# Tuning a nanobody against a Bradyrhizobium response regulator

The target is a two-component response regulatory protein from Bradyrhizobium: MRILVVDDQKDVRAMISMVLRVNQFDVVEAGTATAGLQLFREQAFDAAIVDIYLEESNGLDLVSGLRALMPDLPVVAVSGMSAFDGAAMSDELTRVVYLQKPFRPAELMHAVELARTAVKDNKSAASLSACAG

The starting nanobody, numbered sequentially along its chain, is: EVQLVESGGGLVQTGGSLRLSCTASGSISSFDMMGWYRQVPGTQYELVAGISSGGSTWYEDSVKGRFTISRDNAKNTLYLQMNSLKPEDTGMYYCAGLEPYTLRPSWGQGTQVTVSS

Predicted complex (target, then binder):
């Protein structure tokens, strides 16, 4: 199973990648939204983990771009310490699991499983409320 | 607060072996995961091997079958056994640990591994 990880903070990206790799996922890393989208066009991915604070705009624009290419892509959106209203109203942003930094490895793995379940069951809009800071 | 210190690097011939050690100032049982990264100058550091507190392991493809990661909680030490070393294995090796609820791994200062032809 191959996961795209997009986070501009090198050490945080390394942490996410270590957790996923030790849990037997293949990981491809990108430091920018542009690089992430390009990698997604070049390879098949089973899920994405996207930092909301990647660039001058938010990383949810990247999620929309990825979901335009793969509408049922499991997505975990991670956010920093600031409160973020991740309850976007577009169809491309439904069934996104939000995870607030900092988090434990087990919480990341749980979020990935929730995201995978969400796209299969079409039931997980309720889990999106976890982004309240 | 836990600090990590690497040792065991050095110069070795192709086909040789080294064992890297990473000792923590506190208990390594506080890390949910630990790993070894390496960096060749002018490149990004990459995860070489990782191990969970439950003993699950991961290895980069280029080192599978040659490198073995292990942890010994009683000795408070993470190990990387490196066999059949190649010049491509040359680099600075860093120990890393993931504490609960941190944004970044705890990193050691690194130990140099140089594999001569």

Every structure and binding outcome here comes from computation, and none from measurement.

## CDR3 and CDR2

Y101F, in the binder's CDR3, underperforms the starting design in silico. The tyrosine rests against target P102, F103, R104 and E107, and forms a hydrogen bond with E107. Phenylalanine keeps the ring but lacks the hydroxyl, and the mutant cannot be placed on the target with confidence. That suggests the polar tip helps anchor the loop.

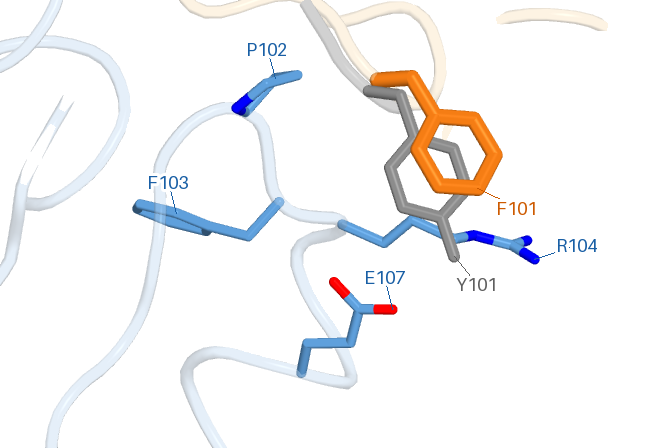
Y101F beside target P102, F103, R104 and E107, with the old side chain in gray, the new one in orange and target residues in blue. The close-ups each come from a single predicted structure, whose polar contacts are dashed; only those that persist from model to model count as bonds in the text.

The triple mutant I51Y/S56G/L103F also underperforms in silico. In the baseline, the best design so far, CDR2 residues I51 and S56 only graze target V22, while CDR3's L103 lies against target K101 and P102. The mutant brings in two bulky rings and a flexible glycine, and its binding mode is uncertain. No single mutation can take the blame.

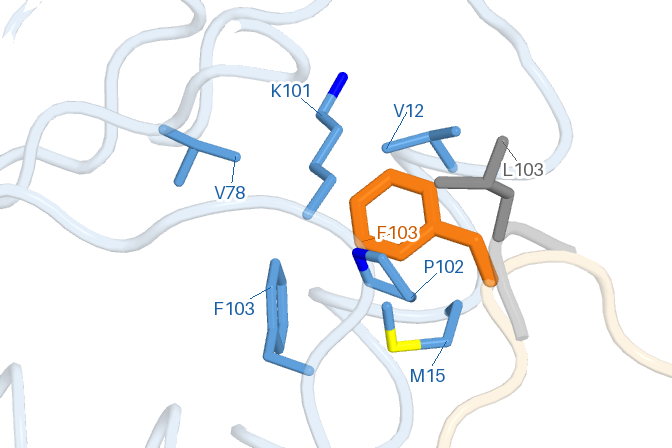
L103F with target V12, M15, V78, K101, P102 and F103.

W58F, in CDR2, performs on a par with the baseline in silico. Tryptophan and phenylalanine both lie against target R21 and V22, so the smaller ring appears sufficient to cover them. With no gain, W58 stays.

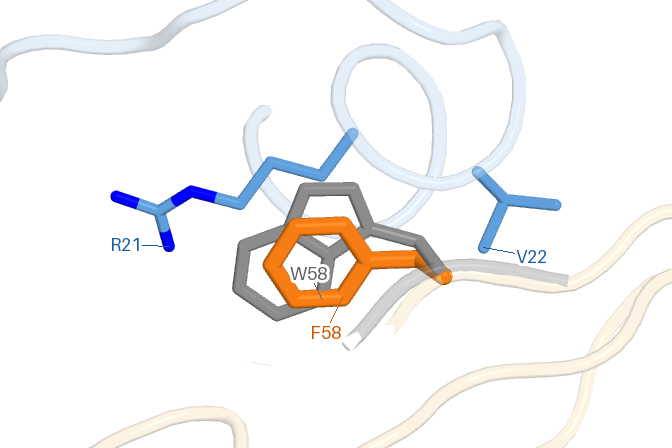
W58F next to target R21 and V22.

Back in CDR3, T102L underperforms in silico. The threonine makes only glancing contact with target M15, P102 and F103. Leucine offers more hydrophobic surface to these nonpolar neighbors, yet the modelled complex becomes unreliable, leaving no contacts to explain why.

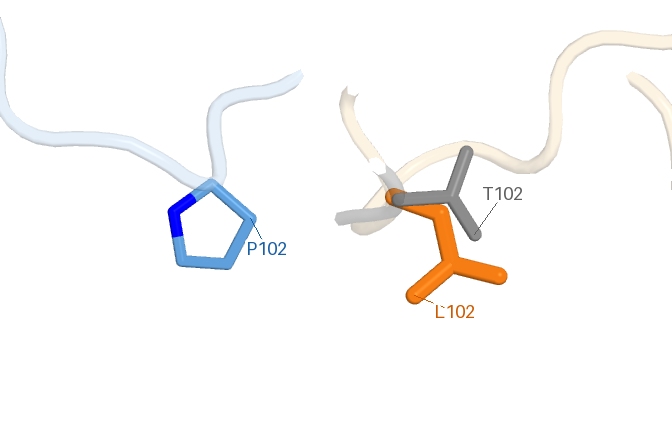
T102L near target P102.

With I51L, predicted binding holds level. Either isomer just brushes target V22, which suggests that this CDR2 position contributes little directly. Binder M33 picks up a contact with target P105, but the outcome does not move, and the starting design remains the baseline.

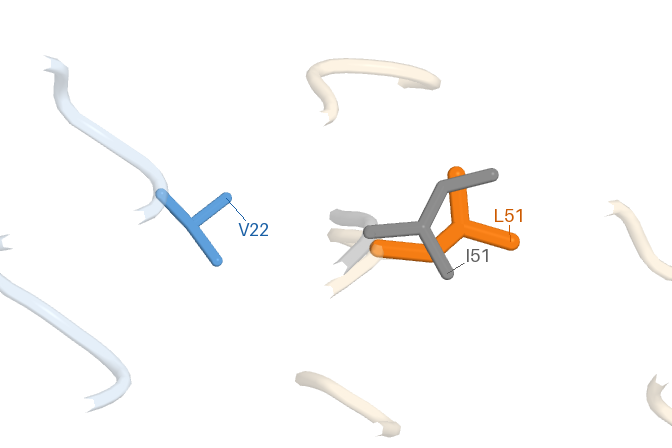
I51L near target V22.

## Around the methionines and the 101 site

L98W, in CDR3, outperforms the baseline in silico. The leucine sits against M15 and M18 on a target helix, and tryptophan keeps both partners. Methionine's flexible, sulfur-containing side chain tends to pair well with aromatic rings, so the broad indole may cover this patch more fully. Elsewhere, binder M33 gains contact with target P105, and framework Y37 loses its hydrogen bond to the backbone of target A14. W98 is carried forward.

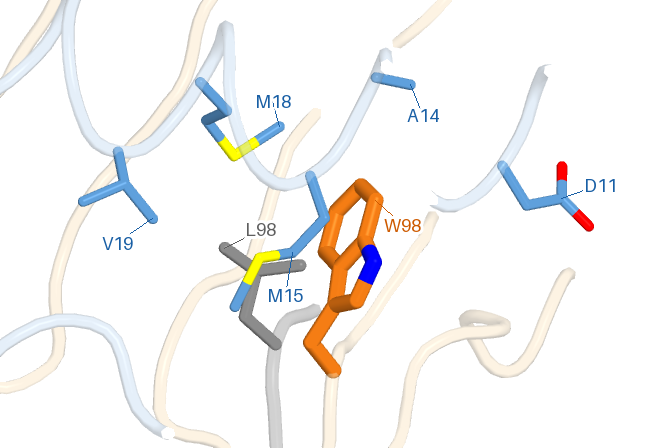
L98W among target D11, A14, M15, M18 and V19.

Y101D underperforms the new baseline by a wide margin in silico. The tyrosine's contacts with target P102, F103, R104 and E107 give way to a complex with no dependable geometry. Aspartate is too short to replace the ring, and it would put a negative charge near target E107, where tyrosine supplies a hydrogen bond. Both changes plausibly hurt.

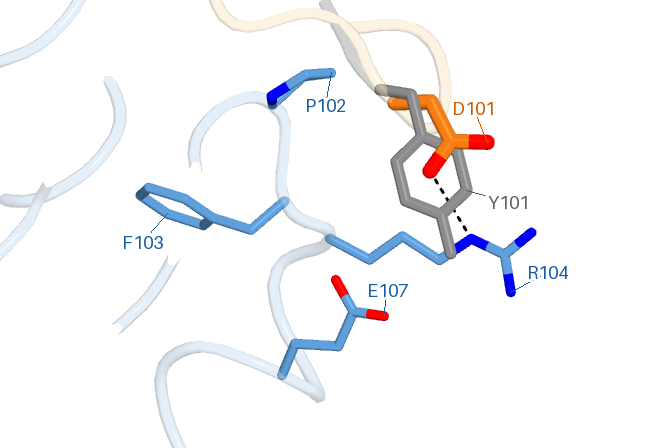
Y101D with target P102, F103, R104 and E107.

## The helix around V22

In silico, the CDR2 mutant S56K outperforms the baseline. Where serine hardly reaches target V22, lysine lies against it and adds a hydrogen bond to target N23. Its build seems to suit this end of the helix, with a hydrocarbon stem for the valine and an amino tip for the asparagine. K56 joins W98 in the baseline.

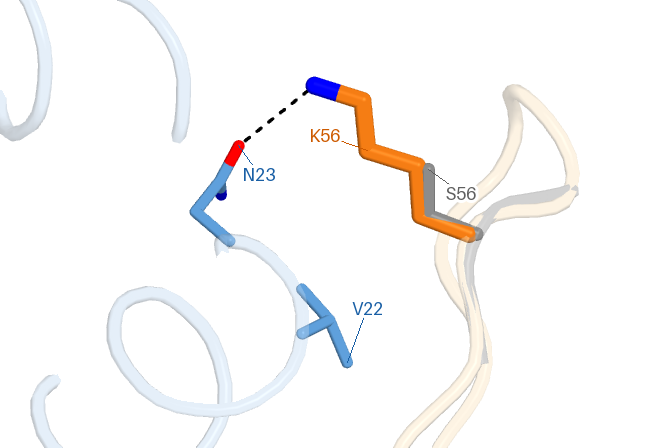
S56K beside target V22 and N23.

M33I, in CDR1, outperforms that baseline in silico and is kept as well. The methionine touches target M18, V19, V22 and P105, and isoleucine retains the hydrophobic helix residues while letting go of the proline. The backbone hydrogen bond from binder T57 to target Q24, seen in the starting design, also reappears. A shorter, stiffer side chain may seat the binder more neatly against the helix, though the contacts alone do not establish that.

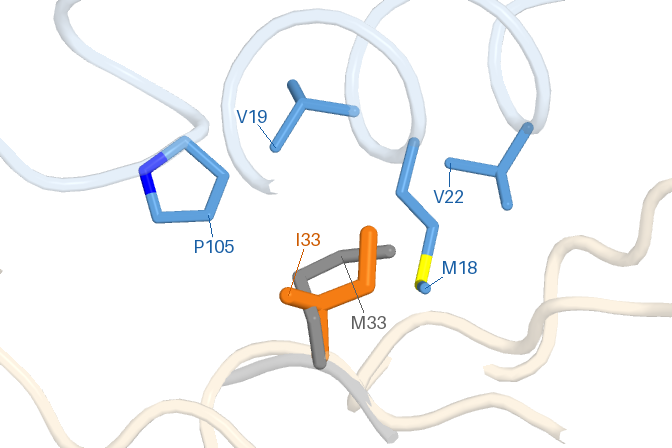
M33I with target M18, V19, V22 and P105.

## The aromatic positions and their neighbors

I51V/W98I/Y101M heavily underperforms in silico. Binder V51 skims target V22 just as isoleucine does. I98 holds on to target M15 and M18 but drops A14, which W98 reaches in the current baseline. M101 still meets target P102, F103 and R104, but loses E107 and its hydrogen bond.

The effects spread. The salt bridge between binder D32 and target R104 disappears, binder K56 leaves target V22, and binder L103 leaves target V12. New contacts from binder L47, R104 and P105, to target R21, D11 and M15 respectively, do not compensate. Removing both aromatic rings is a likely cause given the earlier single mutants, but the three mutations cannot be separated here.

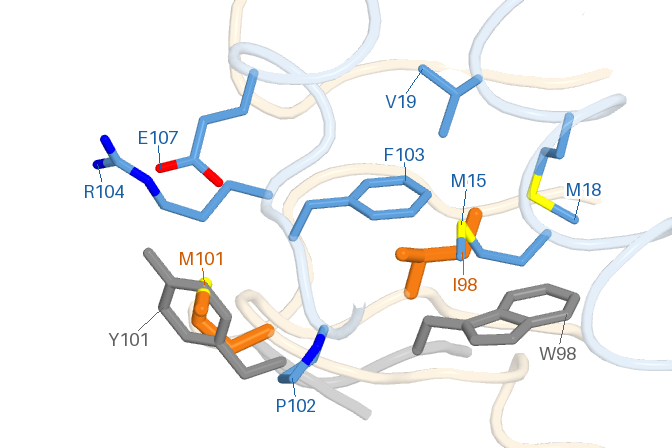
Y101M and W98I with target M15, M18, V19, P102, F103, R104 and E107.

For W58L, the result is a large underperformance in silico. Leucine keeps the tryptophan's partners, target R21 and V22, and even adds M18, while binder E60 forms a salt bridge with target R21. However, binder T57 loses its backbone hydrogen bond to target Q24. Since phenylalanine is tolerated here, a flat ring probably supports the arginine and positions CDR2 in a way leucine cannot. A longer list of contacts need not mean a better interface.

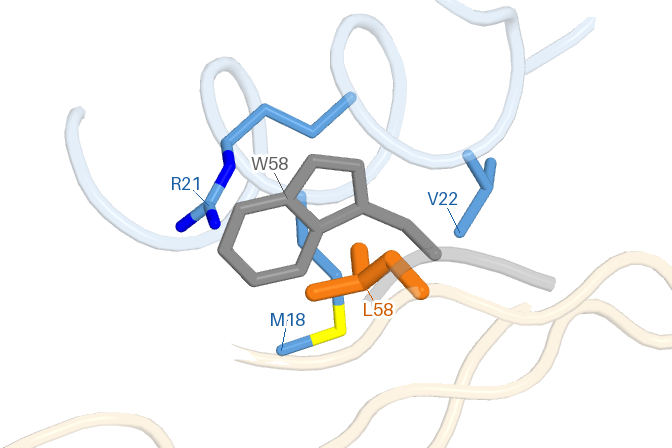
W58L against target M18, R21 and V22.

K56R underperforms in silico. Arginine preserves the positive charge and the contact with target V22, but the hydrogen bond to target N23 is gone. The benefit of lysine therefore seems to depend on the reach and shape of its tip more than on charge alone.

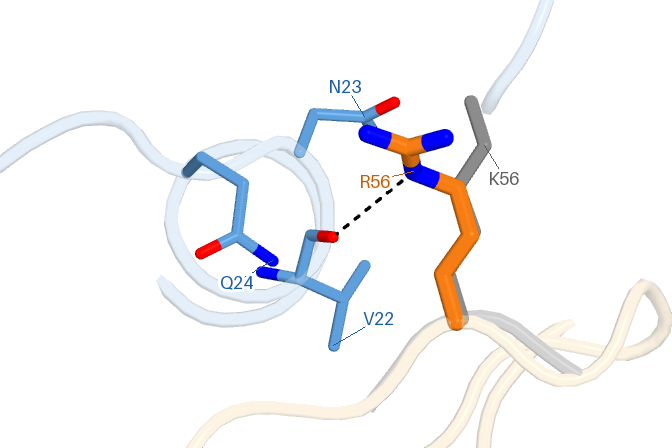
K56R near target V22, N23 and Q24.

The combination W58Y/T102F/P105V underperforms severely in silico. Binder Y58 still covers target R21 and V22. F102 finds no lasting partner, whereas the threonine lightly touches target P102. Binder V105 keeps the proline's contact with target D11 and adds M15.

Around them, binder W98 shifts from target A14 and M18 toward V19 and F103, binder K56 loses target V22, and binder L47 gains target R21. Adding a bulky ring and removing a proline might reshape CDR3 enough to displace W98. The tyrosine at 58 is not tested alone, so its share is unknown.

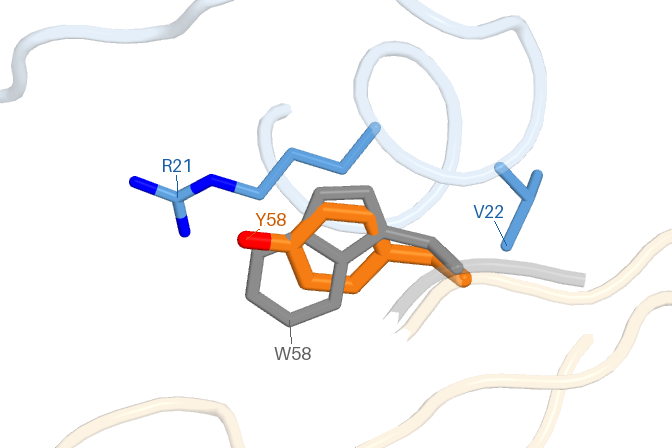
W58Y beside target R21 and V22.

W98Y/E99L/T102I, all in CDR3, outperforms the baseline in silico. Binder W98 rests on target A14, M15 and M18. Tyrosine keeps M15 and trades the others for hydrogen bonds to the backbone of target D11 and M15, while binder L103 also gains contact with target M15. Neither glutamate nor leucine at 99 engages the target consistently, and I102 gives up the threonine's faint touch on target P102.

A ring that can also hydrogen-bond to the helix is an appealing explanation, but L99 and I102 could be shaping the loop, and no mutant isolates any of them. All three enter the baseline.

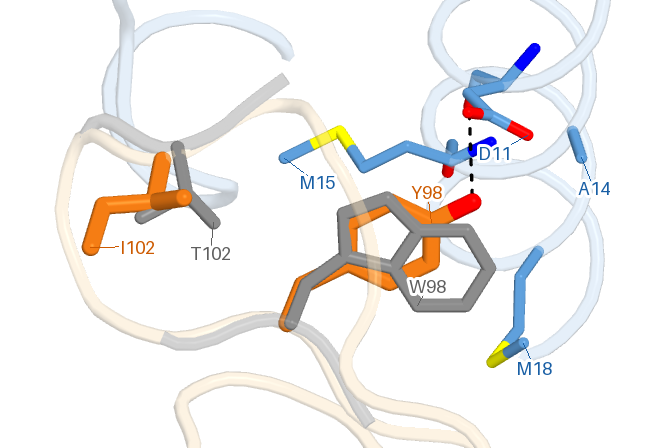
W98Y and T102I with target D11, A14, M15 and M18.

On this updated background, W58F neither outperforms nor underperforms in silico. Phenylalanine again reproduces the tryptophan's contacts with target R21 and V22, supporting the idea that either ring will serve. The baseline keeps W58.

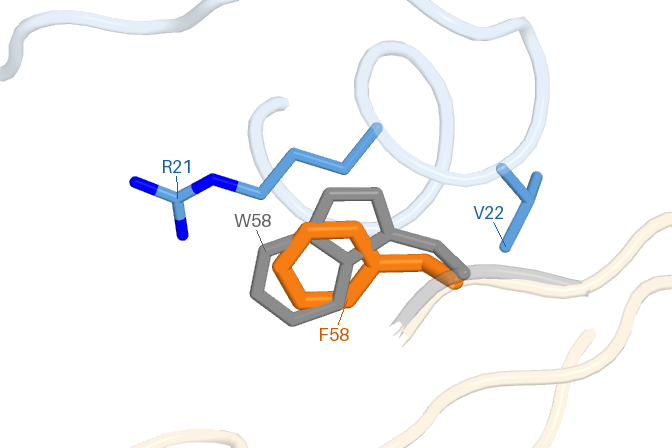
W58F alongside target R21 and V22.

## The interface as a whole

The best design carries M33I/S56K/L98Y/E99L/T102I. It far outperforms the starting nanobody in silico, and its interface is predicted with confidence.

Its sequence is: EVQLVESGGGLVQTGGSLRLSCTASGSISSFDIMGWYRQVPGTQYELVAGISSGGKTWYEDSVKGRFTISRDNAKNTLYLQMNSLKPEDTGMYYCAGYLPYILRPSWGQGTQVTVSS

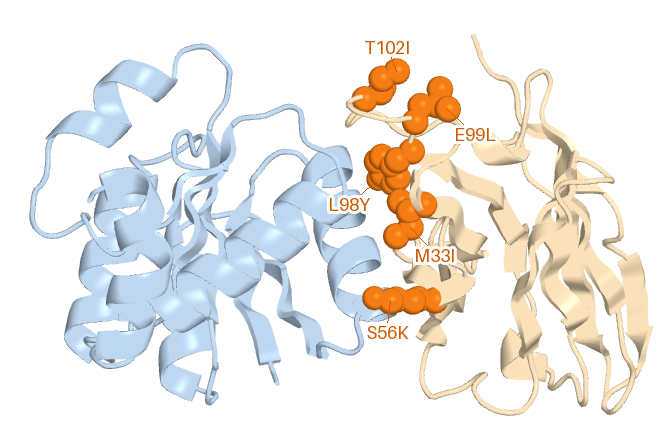
The whole final complex, with the target in pale blue, the binder in pale orange and the side chains that differ from the start as orange spheres.

Along the target helix bearing M15, M18, V19 and V22, the predictions favor hydrophobic cover with well-placed polar tips. That means a compact isoleucine at binder position 33 and an aromatic residue at 98, where the best design's tyrosine also bonds to the target backbone. Framework Y37 and L47 add cover over target M18. At the end of the helix, the models prefer lysine at binder position 56 to reach target N23, and tryptophan or phenylalanine at 58 over target R21 and V22, with binder T57 bonded to target Q24.

At the target's K101 to E107 stretch, the predictions favor keeping binder Y101, whose ring meets P102, F103 and R104 and whose hydroxyl can bond to E107. The best design also retains binder D32 for the salt bridge with target R104, and binder L103 against target V12, M15, K101 and P102.

The computed outcomes argue against replacing binder Y101, especially with aspartate, and against leucine at 58 or arginine at 56. Binder position 102 calls for caution despite its scant contact, since leucine alone underperforms there and isoleucine appears only as part of a favorable combination.